The target was the bacterial large ribosomal subunit protein uL23.

Target sequence: MKDPYSIIVKPHITEKSVALSYGSDRIKDEAELVRKYTFIVNRDANKIEIKQAIEAIYNKAINVTDVRTIKVLGKKRRRGQSTGYEPDRKKAIITLAKGQMLEDYGV

Starting binder: GEQERRDLEEFRAAAEAALQELGRNVGSEEAMSAIWAEFIRTMDDFVRRHAESGLADQVIAENLYREMVQAPNKDAIDLLIVLIDEIDEYLAEQ

Every structure and outcome here was a computational prediction, and none was measured in an experiment.

## Round 1

We began with two edits to the binder, Glu52Ala in a loop and Leu91Arg in helix 5. The starting design had no reliable pose, so neither old residue had known contacts.

Swapping in the pair was predicted to give a far stronger binder, and it became the baseline. Arg91 formed a salt bridge with the target's Glu15, while Ala52 made no lasting contact. The new charge pair offered a plausible explanation, but neither edit was tested alone.

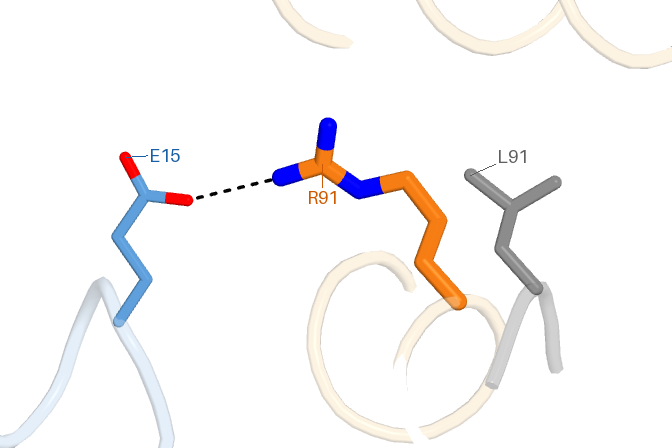
Leu91Arg beside the target's Glu15, with the old side chain gray, the new one orange and target residues blue, as in all the close-ups. Here and below, any dashes link polar atoms that lie close in one sampled model; only those that persist from model to model count as bonds in the text.

## Round 2

Next came Ile84Tyr in helix 5, where the isoleucine rested against the target's Lys16.

Carrying this edit, the binder was greatly impaired in predicted binding, so the baseline stood. Tyrosine still reached Lys16, but the binder's Asp85 lost its bonds to the target's His12 and Lys91, and its Ile81 left the target's Ile93. The larger ring probably nudged the helix out of place.

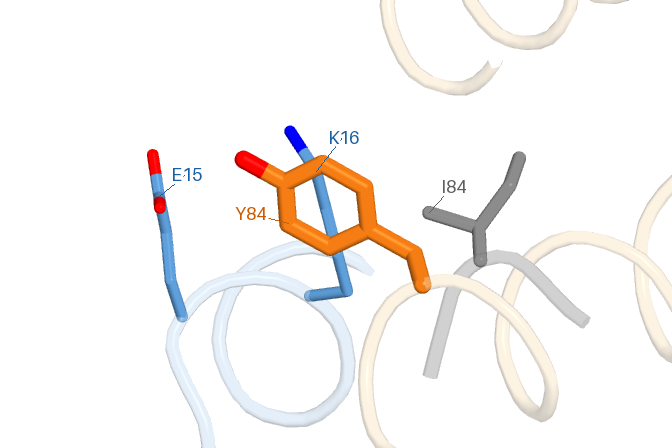
Ile84Tyr with the target's Glu15 and Lys16.

## Round 3

Lys74Arg changed a helix 5 residue that only grazed the target's Arg68.

The edit left predicted binding about as it was, and we did not keep it. Arginine found no steady partner, so exchanging one positive side chain for another at the fringe apparently mattered little.

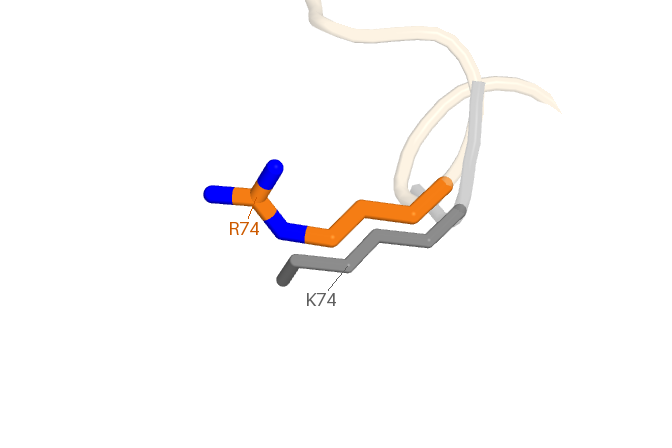
Lys74Arg, with no target residue near enough to draw.

## Round 4

Ala61Asp fell in a binder loop, where alanine lightly brushed the target's Val72 and Leu73.

Swapping in aspartate was expected to make a stronger binder, and this became the baseline. Asp61 lay against Leu73 and hydrogen-bonded to its backbone, while the binder's Asn63 gave up its own bond there. The binder's Glu86 gained contact with the target's Val72, and its Glu89 lost contact with His12. A carboxylate can accept a hydrogen bond from a backbone amide, as a methyl group cannot, and this may have secured the loop.

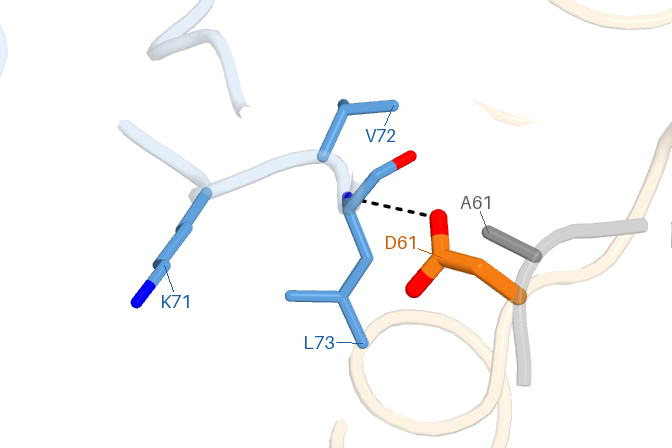
Ala61Asp with the target's Lys71, Val72 and Leu73.

## Round 5

Val59Trp replaced a helix 3 valine that had no consistent contact with the target.

With tryptophan, modelled binding fell far below the baseline, and the edit was dropped. The ring merely skimmed the target's Lys75, which did not explain the loss. Its bulk may have disturbed the binder's own packing.

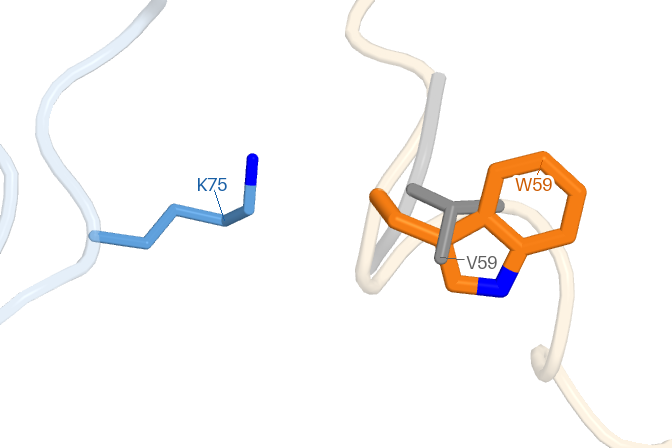
Val59Trp near the target's Lys75.

## Round 6

Arg12Gln and Glu16Phe came together in helix 1. Arg12 lay just within reach of the target's Glu15 and Lys16, and the binder's Glu16 formed a salt bridge with that lysine.

The pair left computed binding essentially unchanged and was not retained. Neither new residue held on to the target, though contacts appeared elsewhere, with the target's Tyr22 and Asp25. Either the salt bridge contributed little or these made up for it.

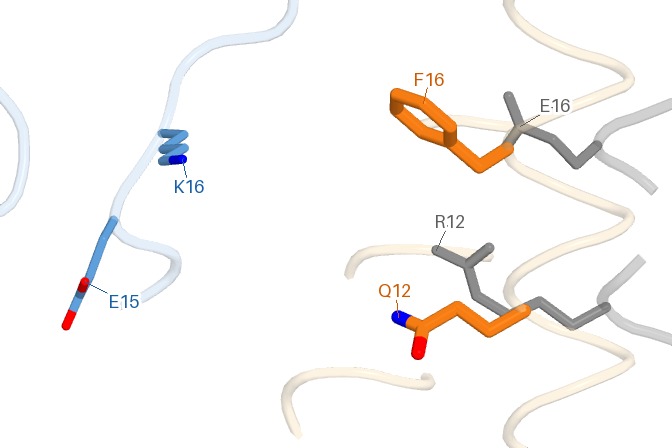
Arg12Gln and Glu16Phe with the target's Glu15 and Lys16.

## Round 7

We then paired Leu19Gln in helix 1 with Glu67Ser in helix 4. Leu19 had glancing contact with the target's Lys16, and Glu67 leaned on its Ile70.

Swapping in both was predicted to give a far weaker binder, so the baseline stayed. No reliable pose remained. Serine may have been too short to cover Ile70, or glutamine may have loosened the binder's hydrophobic packing, and we could not separate the two.

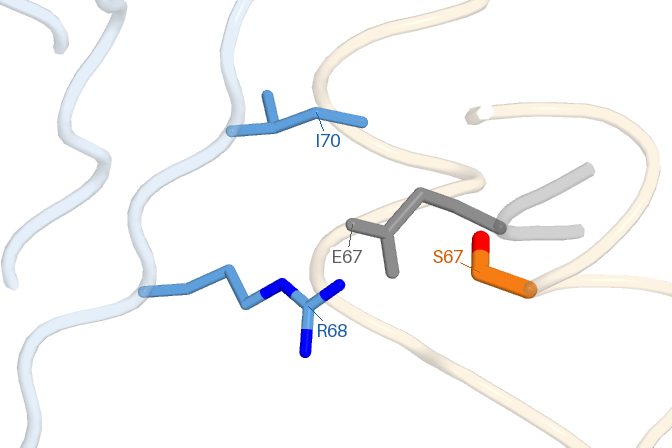
Glu67Ser, overlaid on the baseline pose, with the target's Arg68 and Ile70.

## Round 8

Gln58Tyr in helix 3 accompanied Asp61Met in the adjoining loop. Both old residues hydrogen-bonded to the target's backbone, Gln58 at Lys76 and Asp61 at Leu73, against which it also rested.

Carrying these edits, the binder was severely impaired in modelled binding, and we discarded them. Tyr58 settled against the target's Lys75 and Met61 against its Val72, but the backbone bonds were gone. Packing seemed a poor substitute for polar anchoring here, though each edit's share was unknown.

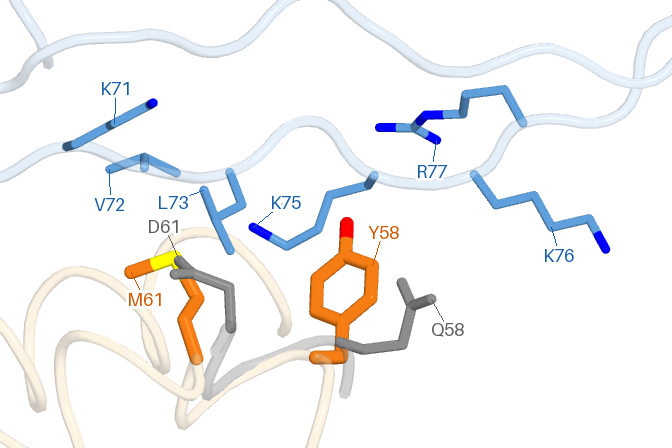
Gln58Tyr and Asp61Met along the target's Val72, Leu73, Lys75 and Lys76.

## Round 9

Tyr65Arg altered a helix 4 position with no regular partner on the target.

The edit left expected binding much as it was, and the baseline was unchanged. Arginine made no lasting contact either. The binder's Asp61 gained contact with the target's Val72 and its Glu86 lost a salt bridge to Lys75, shifts that were apparently minor or offsetting.

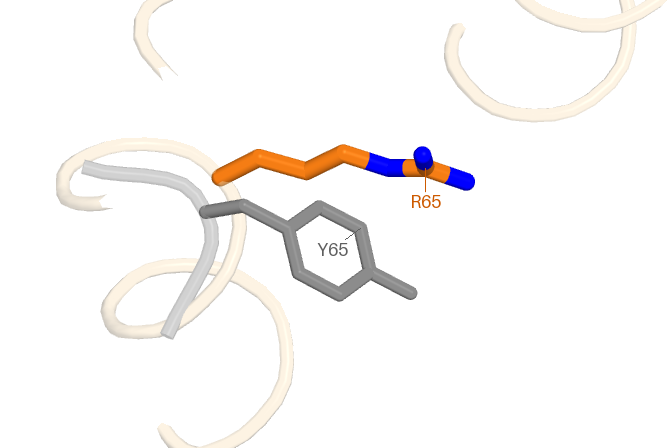
Tyr65Arg, with no target residue close enough to show.

## Round 10

Here Glu16Gln in helix 1 joined Asn63Glu in helix 4. The binder's Glu16 paired with the target's Lys16, while Asn63 hydrogen-bonded to the backbone of the target's Lys71 and lay against Leu73.

Swapping in the two was predicted to give an about equally good binder, and neither was kept. The salt bridge and hydrogen bond vanished, but Glu63 stayed against Leu73, and contacts formed with the target's Leu20, Tyr22 and Gly23. As in round 6, Glu16 looked dispensable, at least with new contacts elsewhere.

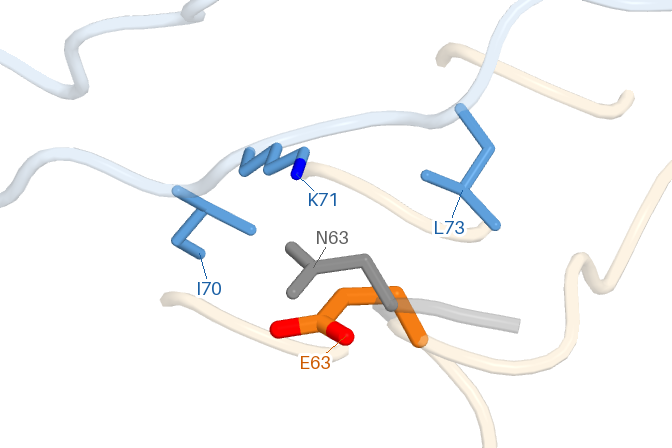
Asn63Glu with the target's Ile70, Lys71 and Leu73.

## Round 11

Asn63Phe came with Asp75Leu in helix 5. Asn63 met the target at the Lys71 backbone and at Leu73, and Asp75 formed a salt bridge with the target's Arg68.

Predicted binding was far worse than the baseline's, and the edits were set aside. The binder no longer docked convincingly. Since round 10 had tolerated losing the Asn63 hydrogen bond, the likelier causes were phenylalanine's bulk, the missing charge opposite Arg68, or both.

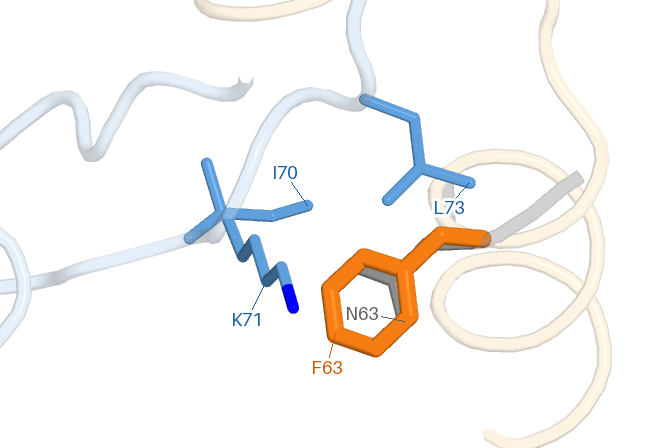
Asn63Phe, overlaid on the baseline pose, with the target's Ile70, Lys71 and Leu73.

## Round 12

Leu64Lys in helix 4 was combined with Ile84Tyr. Leu64 just reached the target's Ile70, and Ile84 sat against its Lys16.

Together the edits sharply weakened computed binding, so the baseline held. Lys64 still brushed Ile70, but Tyr84 had no steady contact. The binder's Asp61 and Asn63 lost their bonds to the target's backbone, although its Glu89 gained one to His12. Round 2 suggested that tyrosine could account for the drop, leaving the lysine's effect uncertain.

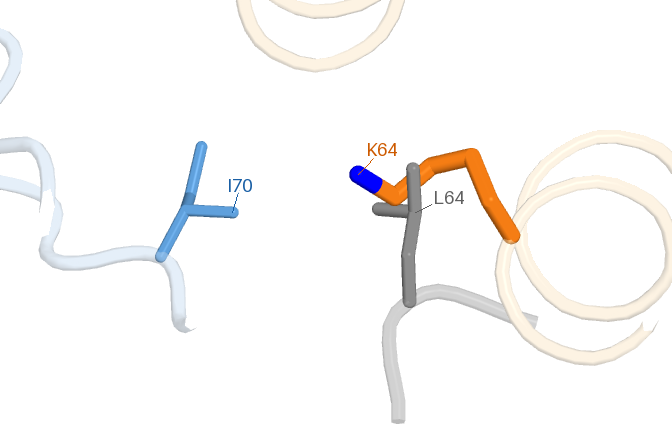
Leu64Lys beside the target's Ile70.

## Round 13

The next edits were Val59Tyr and, in helix 5, Asp88Leu. Val59 had no stable target contact. Asp88 rested on the target's Thr14 and hydrogen-bonded to the backbone of Lys16, while sitting near the like-charged Glu15.

Swapping in this pair was expected to yield a much weaker binder, and it was not adopted. No dependable pose emerged. Either edit could have been responsible, since a large ring at position 59 had already fared poorly and leucine's side chain cannot hydrogen-bond.

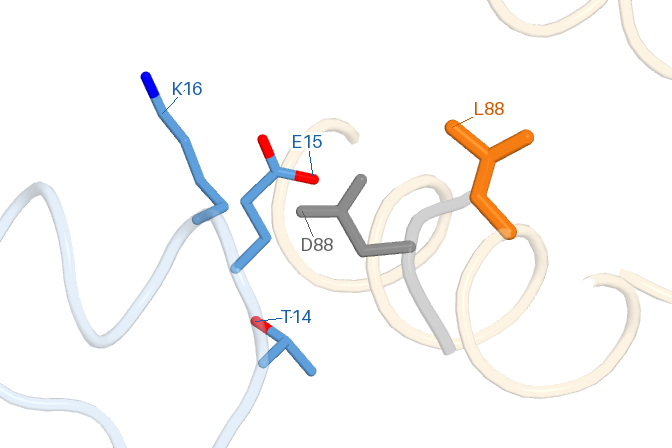
Asp88Leu, overlaid on the baseline pose, with the target's Thr14, Glu15 and Lys16.

## Round 14

Asp85Gln and Glu89Gln replaced two helix 5 acids with neutral amides. Asp85 hydrogen-bonded to the target's His12 and Thr14 and formed a salt bridge with its Lys91. The binder's Glu89 paired with the target's Arg89 and Lys91.

Carrying both, the binder was badly impaired in predicted binding, and the acids stayed. The model could no longer place the binder with confidence. Glutamine can hydrogen-bond but cannot form a salt bridge, so this basic patch probably needed negative charge from one or both positions.

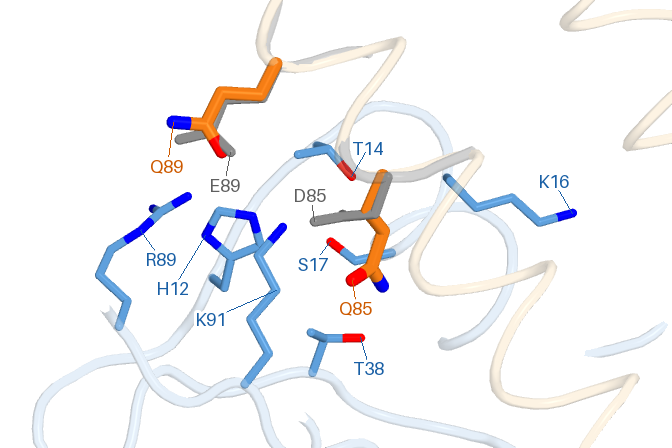
Asp85Gln and Glu89Gln, overlaid on the baseline pose, with the target's His12, Thr14, Arg89 and Lys91.

## Round 15

Trp36Arg in helix 2 was tried with Asp78Tyr in helix 5. Trp36 had no persistent target contact. Asp78 lay against the target's Arg68 and formed a salt bridge with Lys36, but was also close to the target's negative Asp66.

The pair strengthened modelled binding and became the baseline. Arg36 of the binder stayed clear of the target, Tyr78 rested on Arg68, and the binder's Glu89 regained contact with His12. Relieving the repulsion from Asp66, with a ring well suited to arginine's flat face, may have outweighed the lost salt bridge. Neither edit was isolated, however.

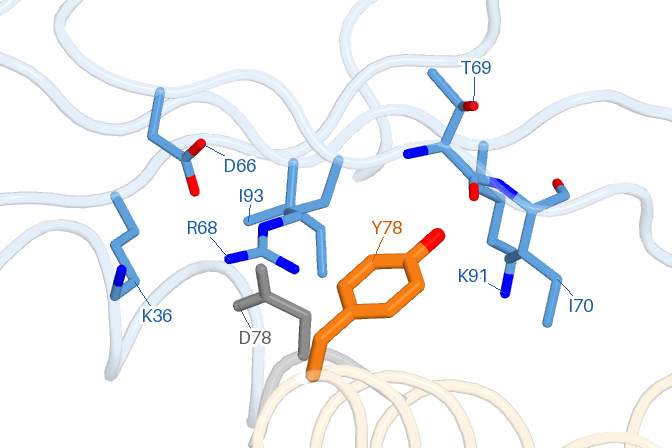
Asp78Tyr with the target's Lys36, Asp66 and Arg68.

## Round 16

Glu86Ala changed a helix 5 residue that lay across the target's Val72 and formed salt bridges with its Lys75 and Lys91.

Swapping in alanine was predicted to leave a far weaker binder, so we kept glutamate. The variant had no trustworthy pose. Alanine removed both charge and reach, and either could have mattered.

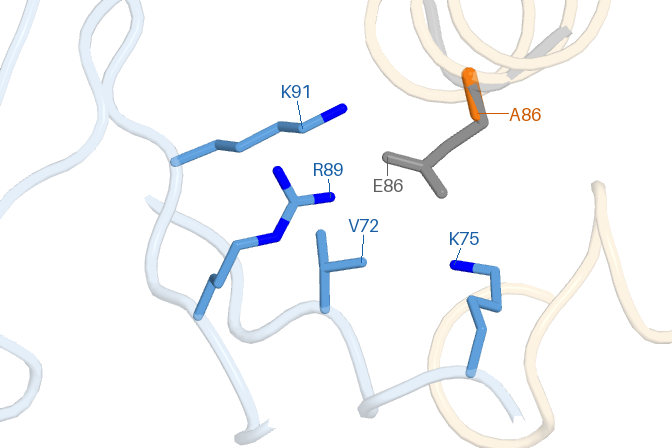
Glu86Ala, overlaid on the baseline pose, with the target's Val72, Lys75 and Lys91.

## Round 17

Glu86Asp kept the charge but shortened the side chain that met the target's Val72, Lys75 and Lys91.

With aspartate, expected binding again fell far below the baseline, which stood. No convincing pose was found. Charge alone was evidently insufficient, and glutamate's extra methylene was probably needed to cover Val72 and reach the lysines.

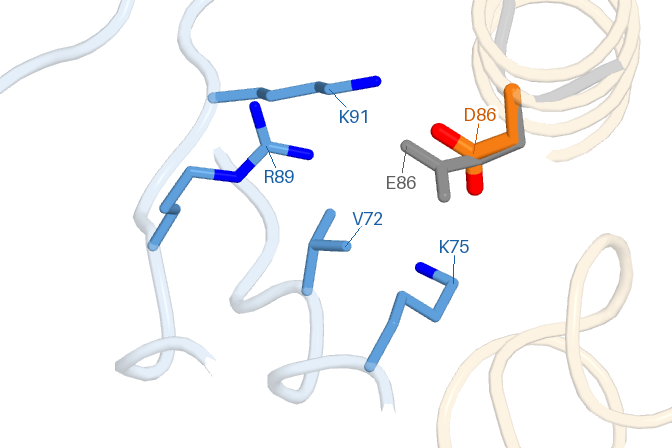
Glu86Asp, overlaid on the baseline pose, with the target's Val72, Lys75 and Lys91.

## Round 18

Asp88Leu was now tested alone. The aspartate rested against the target's Thr14 and like-charged Glu15, and hydrogen-bonded to the backbone of Lys16.

The edit greatly weakened predicted binding and was not kept. The pose again became unreliable, so this edit could have sufficed for the loss in round 13. The backbone hydrogen bond was probably worth more than any repulsion from Glu15.

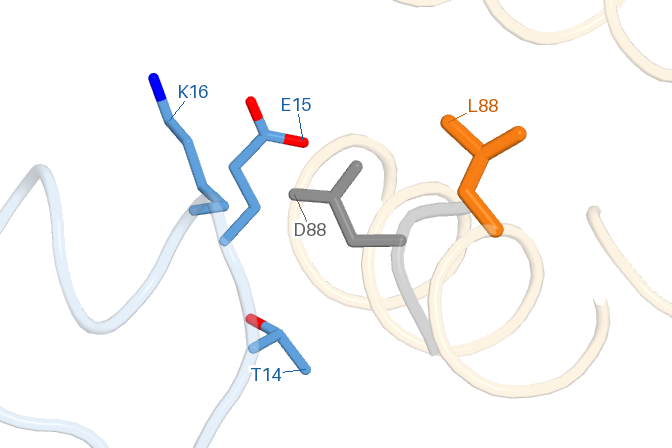
Asp88Leu, overlaid on the baseline pose, with the target's Thr14, Glu15 and Lys16.

## What the predictions favored

The best design came from round 15 and carried Trp36Arg, Glu52Ala, Ala61Asp, Asp78Tyr and Leu91Arg. It had a confidently modelled interface and was predicted to bind far better than the start.

Final binder: GEQERRDLEEFRAAAEAALQELGRNVGSEEAMSAIRAEFIRTMDDFVRRHAASGLADQVIDENLYREMVQAPNKDAIYLLIVLIDEIDEYRAEQ

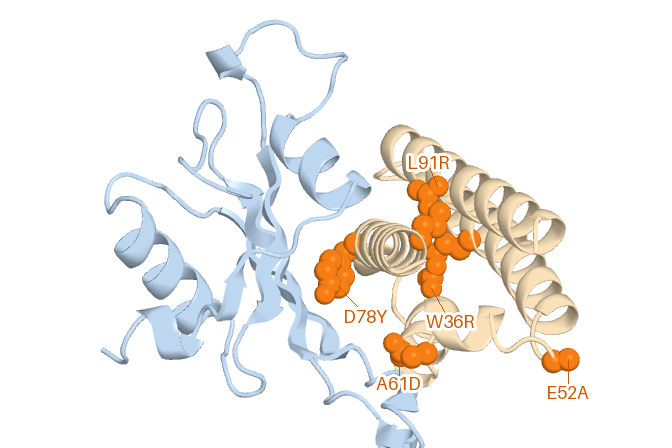
The whole final complex, with the target pale blue, the binder pale orange and the side chains that differ from the start as orange spheres.

The predictions favored an interface carried by the binder's helix 5, with acids facing the target's basic and polar groups. Position 86 needed glutamate's length as well as its charge, to span the target's Val72, Lys75 and Lys91. Position 88 favored an aspartate bonded to the target's Lys16 backbone. The binder's Asp85 and Glu89, tested only together, served the target's His12, Thr14, Arg89 and Lys91.

Along the same helix, the binder's Ile81, Val82 and Ile84 supplied compact hydrophobic contact with the target's Leu20, Ile93, Ile70 and Lys16. Its Arg91 met the target's Glu15, and its Asp75 and Tyr78 met Arg68, though none of these three was tested alone. Outside the helix, the predictions favored aspartate at binder position 61, bonded to the target's Leu73 backbone, with a polar residue at 63.

The changes to avoid in the binder were large aromatic rings at positions 59 and 84, shortening Glu86, making position 88 hydrophobic, and neutralizing Asp85 and Glu89 together.